# A nanobody against a Streptomyces HicA family toxin

The starting design is a nanobody (VHH) that rests its framework and binding loops (CDRs) against a type II toxin-antitoxin system HicA family toxin from Streptomyces. Nothing here is measured: the structures and all effects on binding are a model's predictions.

Target sequence: MKRRDLMKRLKQIAAEKEVDFTGPEGSGRGRHETYKIGAVKVHVPRHSEIAEGTAESIIRTAVSTPSSRAKKGRTE

Starting design: EVQLVESGGGLVQAGGSLRLSCAASGFTVSDHDMDWYRQAPGKQRVVVASILDSGSTLYSNSVKGRFTISRDNAKNTVYLQMNSLKPEDTAVYYCAADLFDPSGKGYFYWGQGTQVTVSS

Backbone model:
Amino acid sequence: MKRRDLMKRLKQIAAEKEVDFTGPEGSGRGRHETYKIGAVKVHVPRHSEIAEGTAESIIRTAVSTPSSRAKKGRTE
Amino acid sequence: EVQLVESGGGLVQAGGSLRLSCAASGFTVSDHDMDWYRQAPGKQRVVVASILDSGSTLYSNSVKGRFTISRDNAKNTVYLQMNSLKPEDTAVYYCAADLFDPSGKGYFYWGQGTQVTVSS
Repeated sequence: MKRRDLMKRLKQIAAEKEVDFTGPEGSGRGRHETYKIGAVKVHVPRHSEIAEGTAESIIRTAVSTPSSRAKKGRTE
Repeated sequence: EVQLVESGGGLVQAGGSLRLSCAASGFTVSDHDMDWYRQAPGKQRVVVASILDSGSTLYSNSVKGRFTISRDNAKNTVYLQMNSLKPEDTAVYYCAADLFDPSGKGYFYWGQGTQVTVSS
């Protein structure tokens, strides 16, 4: 999987759950960058291609993030 | 040399609009995913908008419907149009790119940022 496609998916998950997508937390020079989807951390390799098993594990972790809307309906 | 230079920030009243620019050099913006981040006082940097190399766009829920990311490939520049600004949008805004060398090693770049202050 291309890293850009993984990053797009993680940002989509954050938007769907109505939580912030935070990061990177590091200097941007390490082998992995740490991001958060809400309060849940994911560690994304800094490679243009990411092994499918690694990408699936990261996506599964992100999908497990609690939605901010699940407990409370809100209208403006 | 890769450089990102943000501009267009300032002081604006709530309900107002600003257009941020990110002038890029050392790479072609349309070949890469480009992000706008913001960092409010005492908070971590969060992504507010993204434009992918395909042209697809993504927005955080807090700005969806109010902010628009775009690019001008002839000027190698990314924009953030910010409408219906709220005091909660007060932050330093950063343009960012996650680039890769031919070996596939990634490098993260961002500029010095531009301050946006929204008064009530």

Numbering is sequential along each chain and follows no antibody scheme. The binder's Asp35, Asp53 and Asp98 form salt bridges with Lys11, Arg4 and Arg3, respectively, in a helical part of the target. Its framework pairs backbone to backbone with the target's loop at Phe21 and Gly23, while CDR3 meets another target loop, from Arg46 to Ser48.

## Leucine in place of Tyr107

Q: What does leucine in place of Tyr107 do in CDR3?

A: The mutant ranks about level with the start, which stays the best design so far. Tyrosine only grazes the target's Arg29 and Arg46, and leucine keeps no lasting contact. A new salt bridge from binder Asp33 to target Lys8 brings no net gain.

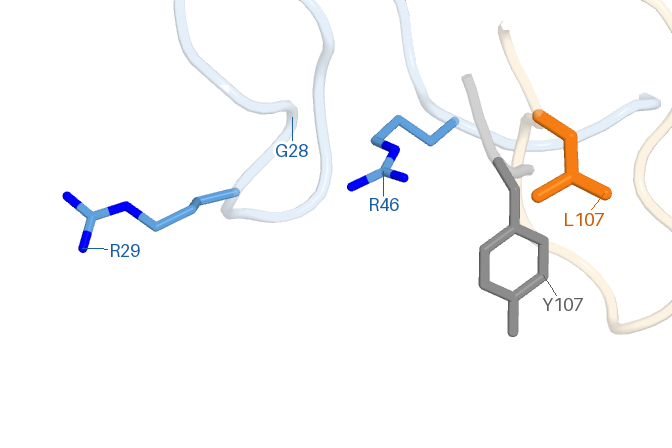
Leucine (orange) in place of Tyr107 (gray), with the target's Gly28, Arg29 and Arg46 in blue. In every panel, a dashed line is a polar contact in that particular model; the text goes by what most predictions agree on, which may be fewer bonds.

## Arginine in place of Asp31

Q: Does reversing a CDR1 charge, with arginine in place of Asp31, matter?

A: The swap is computed to be neutral and is not kept. Aspartate just brushes the target's Arg4 and arginine finds no stable partner, so the position is probably too peripheral for charge to count.

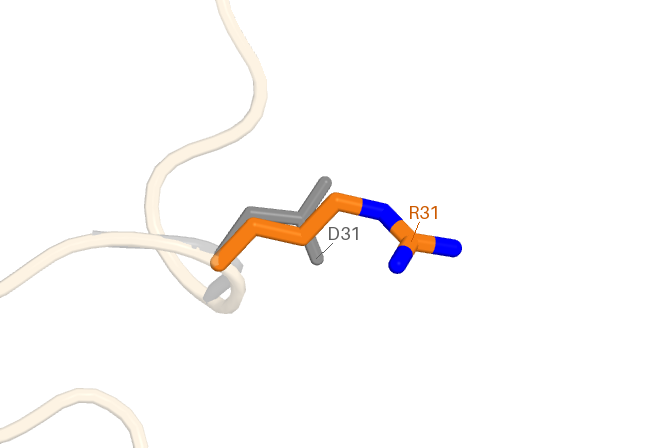
Arginine in place of Asp31, with the old binder laid onto the new pose and no target residue near enough to draw.

## Proline in place of Gly104

Q: How does CDR3 take proline in place of Gly104?

A: Predicted affinity hardly moves, and glycine stays. Proline, which has no amide hydrogen, loses glycine's backbone hydrogen bond with target Ser48. Gains elsewhere, including binder Tyr107 against target Arg46, may offset this and some lost packing.

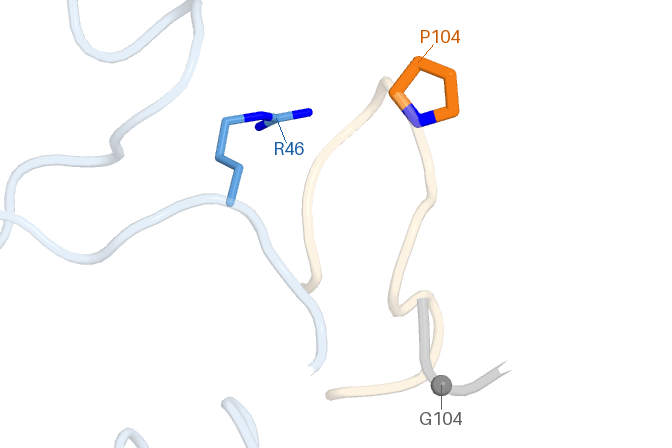
Proline in place of Gly104 near target Arg46, with the old binder laid onto the new pose.

## Leucine in place of Gly106

Q: What comes of leucine in place of Gly106, in the same loop?

A: It is expected to enhance affinity, and this mutant becomes the best design so far. Glycine holds target Arg46 through backbone hydrogen bonds alone. Leucine retains some of that bonding and lies against target Arg3 and Arg46, whose long side chains offer nonpolar surface. That packing plausibly outweighs the backbone bonds lost at target Gly23 and Ser48.

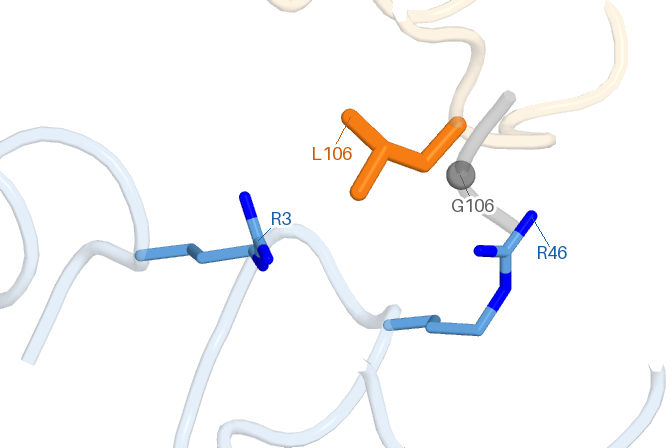
Leucine in place of Gly106, with target Arg3 and Arg46.

## Tyrosine in place of Leu106

Q: And with tyrosine in place of the new Leu106?

A: The two rank about equally, so leucine is carried forward. Tyrosine covers the same arginines but drops the backbone hydrogen bond to target Arg46, which binder Phe100 now also touches. Either an aliphatic or an aromatic side chain seems to serve.

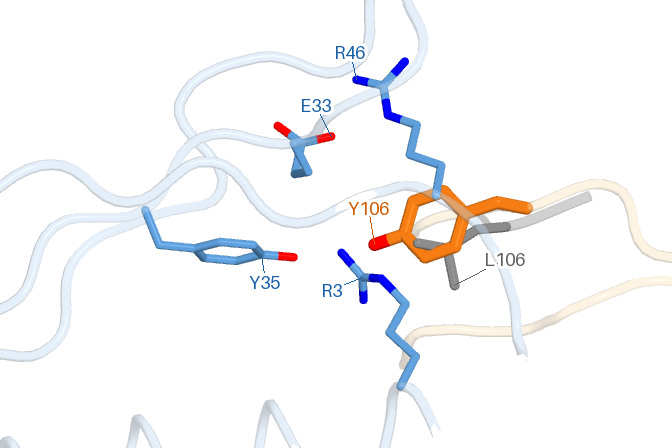
Tyrosine in place of Leu106, with target Arg3, Glu33, Tyr35 and Arg46.

## Leucine in place of Asp98

Q: What happens with leucine in place of Asp98 in CDR3?

A: The mutant ranks far lower and is set aside. Aspartate forms a salt bridge with target Arg3, which leucine cannot do. Losing that charge pair is the likely cause, though the mutant cannot be placed reliably on the target, so its contacts are unknown.

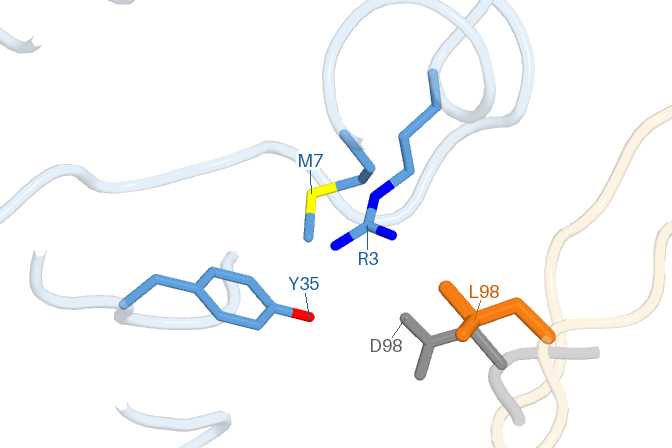
Leucine in place of Asp98, with target Arg3, Met7 and Tyr35.

## Phenylalanine in place of Leu52

Q: How does phenylalanine in place of Leu52 fare in CDR2?

A: It is computed to be strongly favorable and joins Leu106 in the best design so far. Both side chains rest on target Lys8, but an aromatic face may suit lysine's positive charge better. Binder Leu58 also gains contact with target Ala15, which may contribute.

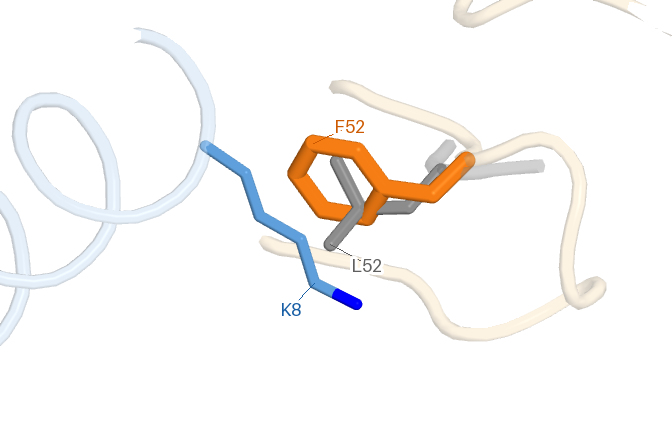
Phenylalanine in place of Leu52, with target Lys8.

## Tyrosine in place of Leu58

Q: What about tyrosine in place of Leu58, further along CDR2?

A: This swap is expected to reduce affinity and is dropped. Leucine fits against Lys11, Gln12 and Ala15 on the target's helix, whereas tyrosine misses Gln12. Binder Leu106 also loses its hydrogen bond to target Arg46, and new framework contacts apparently fail to compensate.

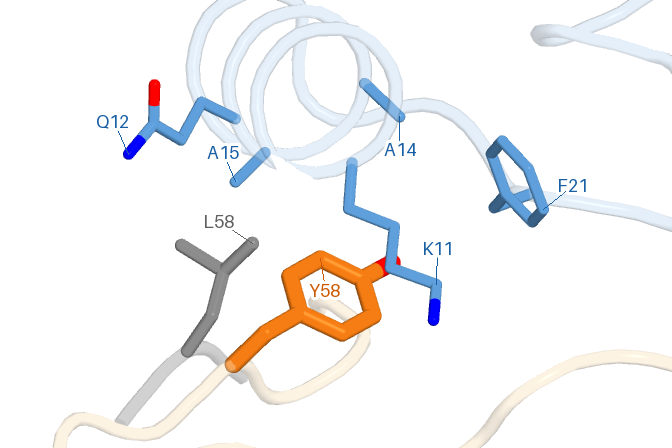
Tyrosine in place of Leu58, with target Lys11, Gln12, Ala14, Ala15 and Phe21.

## Phenylalanine in place of Leu58

Q: How does a ring without the hydroxyl, phenylalanine in place of Leu58, compare?

A: It too ranks lower than leucine, which stays. Contact with target Gln12 again disappears, although binder Ser50 gains a hydrogen bond to target Lys11. The shared loss suggests that the ring itself fits this helix surface poorly.

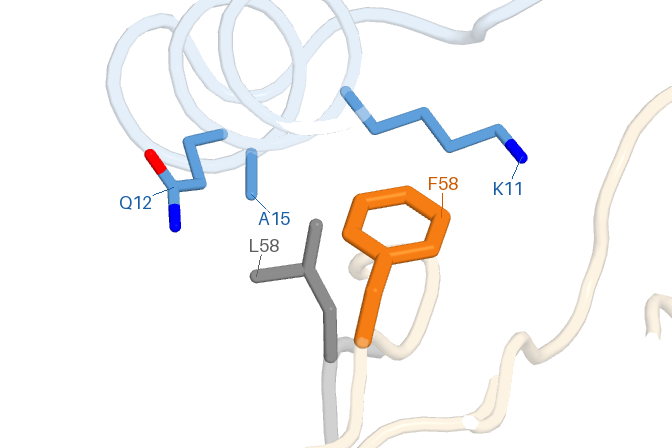
Phenylalanine in place of Leu58, with target Lys11, Gln12 and Ala15.

## Arginine in place of Leu58

Q: What does a flexible, charged arginine do in place of Leu58?

A: The result is computed to be strongly unfavorable, so leucine remains. Arginine touches target Lys11 and Gln12 and hydrogen-bonds to the Lys11 backbone, but gives up Ala15. Incomplete packing and a positive charge beside a lysine may together account for the large drop.

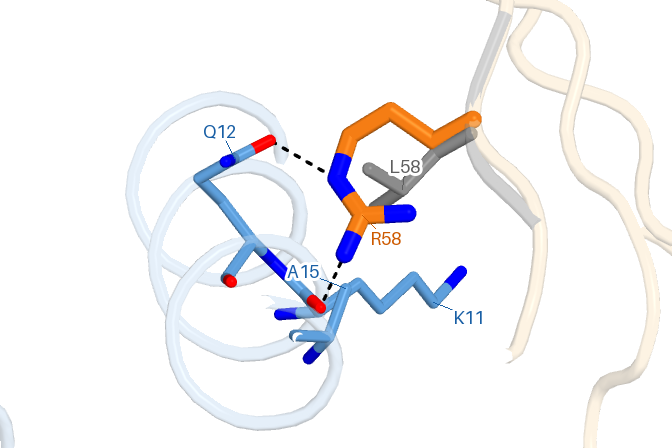
Arginine in place of Leu58, with target Lys11, Gln12 and Ala15.

## Tryptophan in place of Phe108

Q: Back in CDR3, what follows from tryptophan in place of Phe108?

A: Predicted affinity falls, and the swap is not kept. Tryptophan preserves phenylalanine's contact with target Pro24 and adds target Tyr35, while binder Trp110 also reaches Pro24. These added contacts do not explain the decline.

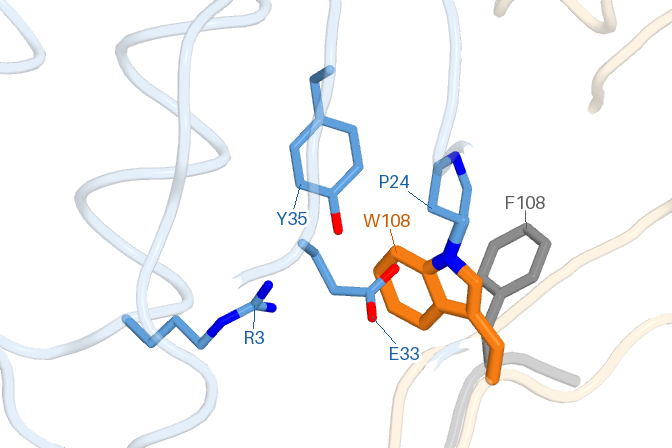
Tryptophan in place of Phe108, with target Arg3, Pro24, Glu33 and Tyr35.

## Proline in place of Phe108

Q: And proline in place of Phe108?

A: This mutant ranks higher and becomes the best design so far. Proline leaves target Pro24 and only skims Glu33. Binder Arg45 and Val46 regain their hold on target Gly23 and Thr22, and the backbone of binder Ser103 bonds to target His47, though Leu106 and Tyr37 of the binder lose some contact. The benefit is probably indirect, with proline reshaping the loop.

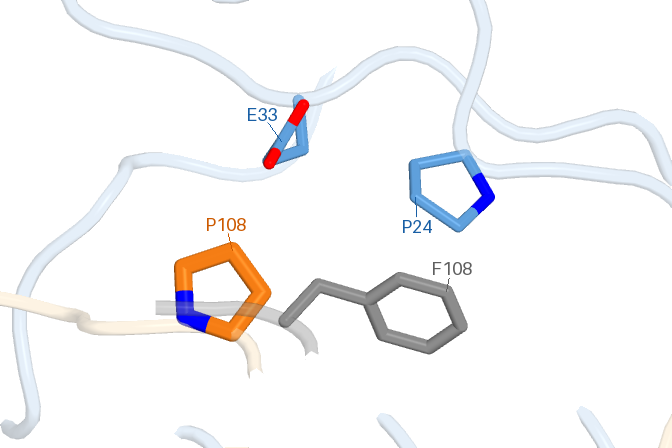
Proline in place of Phe108, with target Pro24 and Glu33.

## Valine in place of Tyr59

Q: Does valine in place of Tyr59 in CDR2 make a difference?

A: No real change in affinity is expected, and tyrosine stays. Both residues make only glancing contact with target Ala15, so little seems to depend on this side chain.

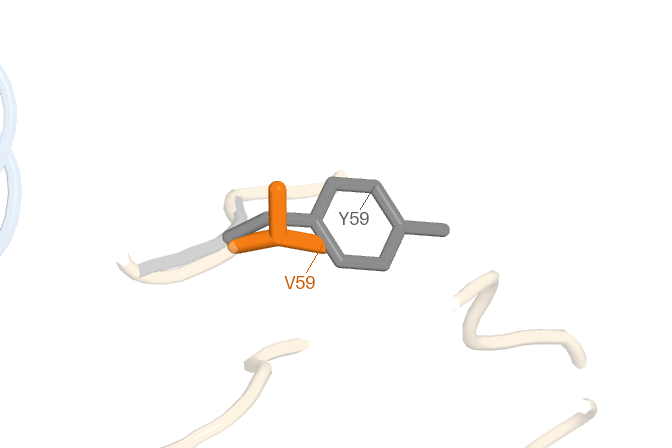
Valine in place of Tyr59, with no target residue near enough to draw.

## Tyrosine in place of Phe100

Q: What is the effect of tyrosine in place of Phe100 in CDR3?

A: The ranking is about the same, so phenylalanine is retained. Both rings nestle against target Arg3, His47 and Ser48. Tyrosine adds a hydrogen bond to Arg3, which may only repay the cost of taking its hydroxyl out of water.

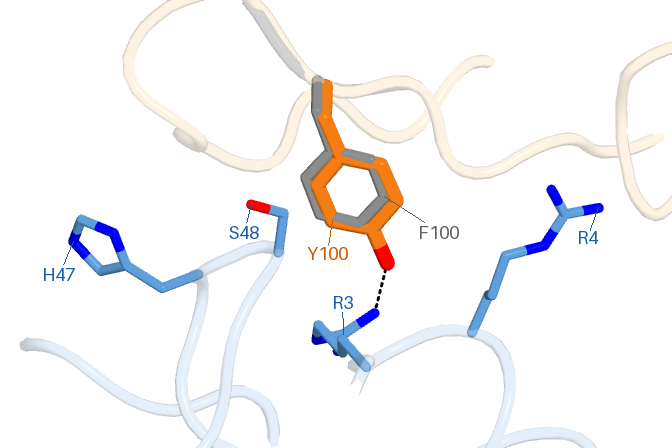
Tyrosine in place of Phe100, with target Arg3, Arg4, His47 and Ser48.

## Aspartate in place of Phe52

Q: How does CDR2 respond to aspartate in place of Phe52?

A: The swap is computed to be roughly neutral and is not adopted. A salt bridge to target Lys8 replaces the ring's packing, while binder Tyr37 loses its hydrogen bond to target Gly23. An acid and an aromatic ring appear to be comparable partners for this lysine.

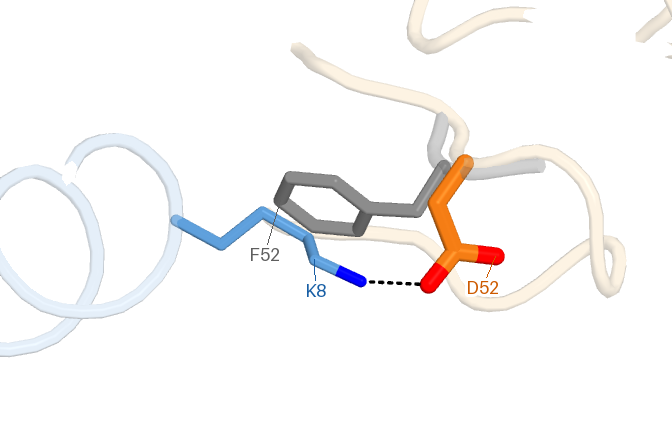
Aspartate in place of Phe52, with target Lys8.

## Methionine in place of Ser54

Q: What does methionine in place of Ser54 do, also in CDR2?

A: It ranks alongside the best design so far, which stands. Serine is at the edge of contact with target Lys8, and methionine, despite its length, settles on no target residue.

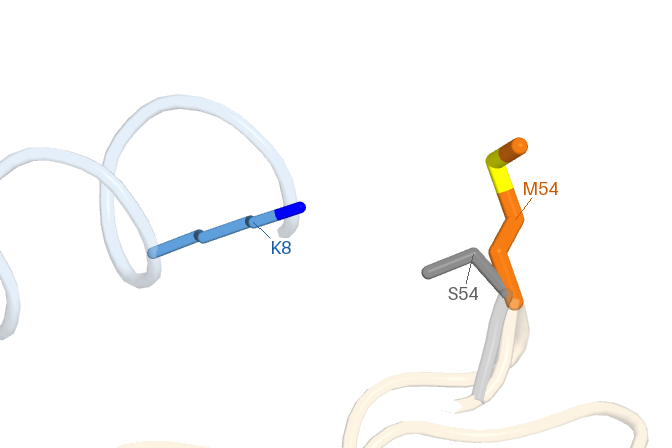
Methionine in place of Ser54, with target Lys8.

## The final design

The best design overall carries phenylalanine in place of Leu52, leucine in place of Gly106 and proline in place of Phe108. It ranks far higher than the start, and its interface is predicted with confidence.

Final sequence: EVQLVESGGGLVQAGGSLRLSCAASGFTVSDHDMDWYRQAPGKQRVVVASIFDSGSTLYSNSVKGRFTISRDNAKNTVYLQMNSLKPEDTAVYYCAADLFDPSGKLYPYWGQGTQVTVSS

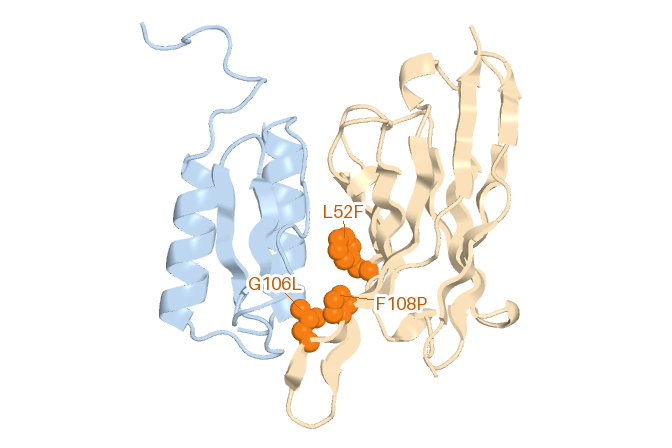
The whole final complex, with the target pale blue, the binder pale orange and the side chains that differ from the start as orange spheres.

## What this target wants from a binder

The predictions favor acids facing the target's basic helix: binder Asp98 at Arg3, Asp53 at Arg4 and Asp35 at Lys11, though only Asp98 is tested by a swap. At binder position 52, phenylalanine or aspartate suits target Lys8. At 58, leucine is preferred, spanning target Lys11, Gln12 and Ala15.

In CDR3, they favor leucine or tyrosine at 106 against target Arg46 and proline at 108, and accept either phenylalanine or tyrosine at 100. Backbone pairing also carries the final interface, joining binder Arg45 and Val47 to target Gly23 and Phe21, and binder Gly104 and Leu106 to target Ser48 and Arg46.

The swaps tried at peripheral binder positions 31, 54, 59 and 107 change little. The predictions argue against trading the acid at 98 for leucine, putting tryptophan at 108, or placing an aromatic ring or, especially, arginine at 58.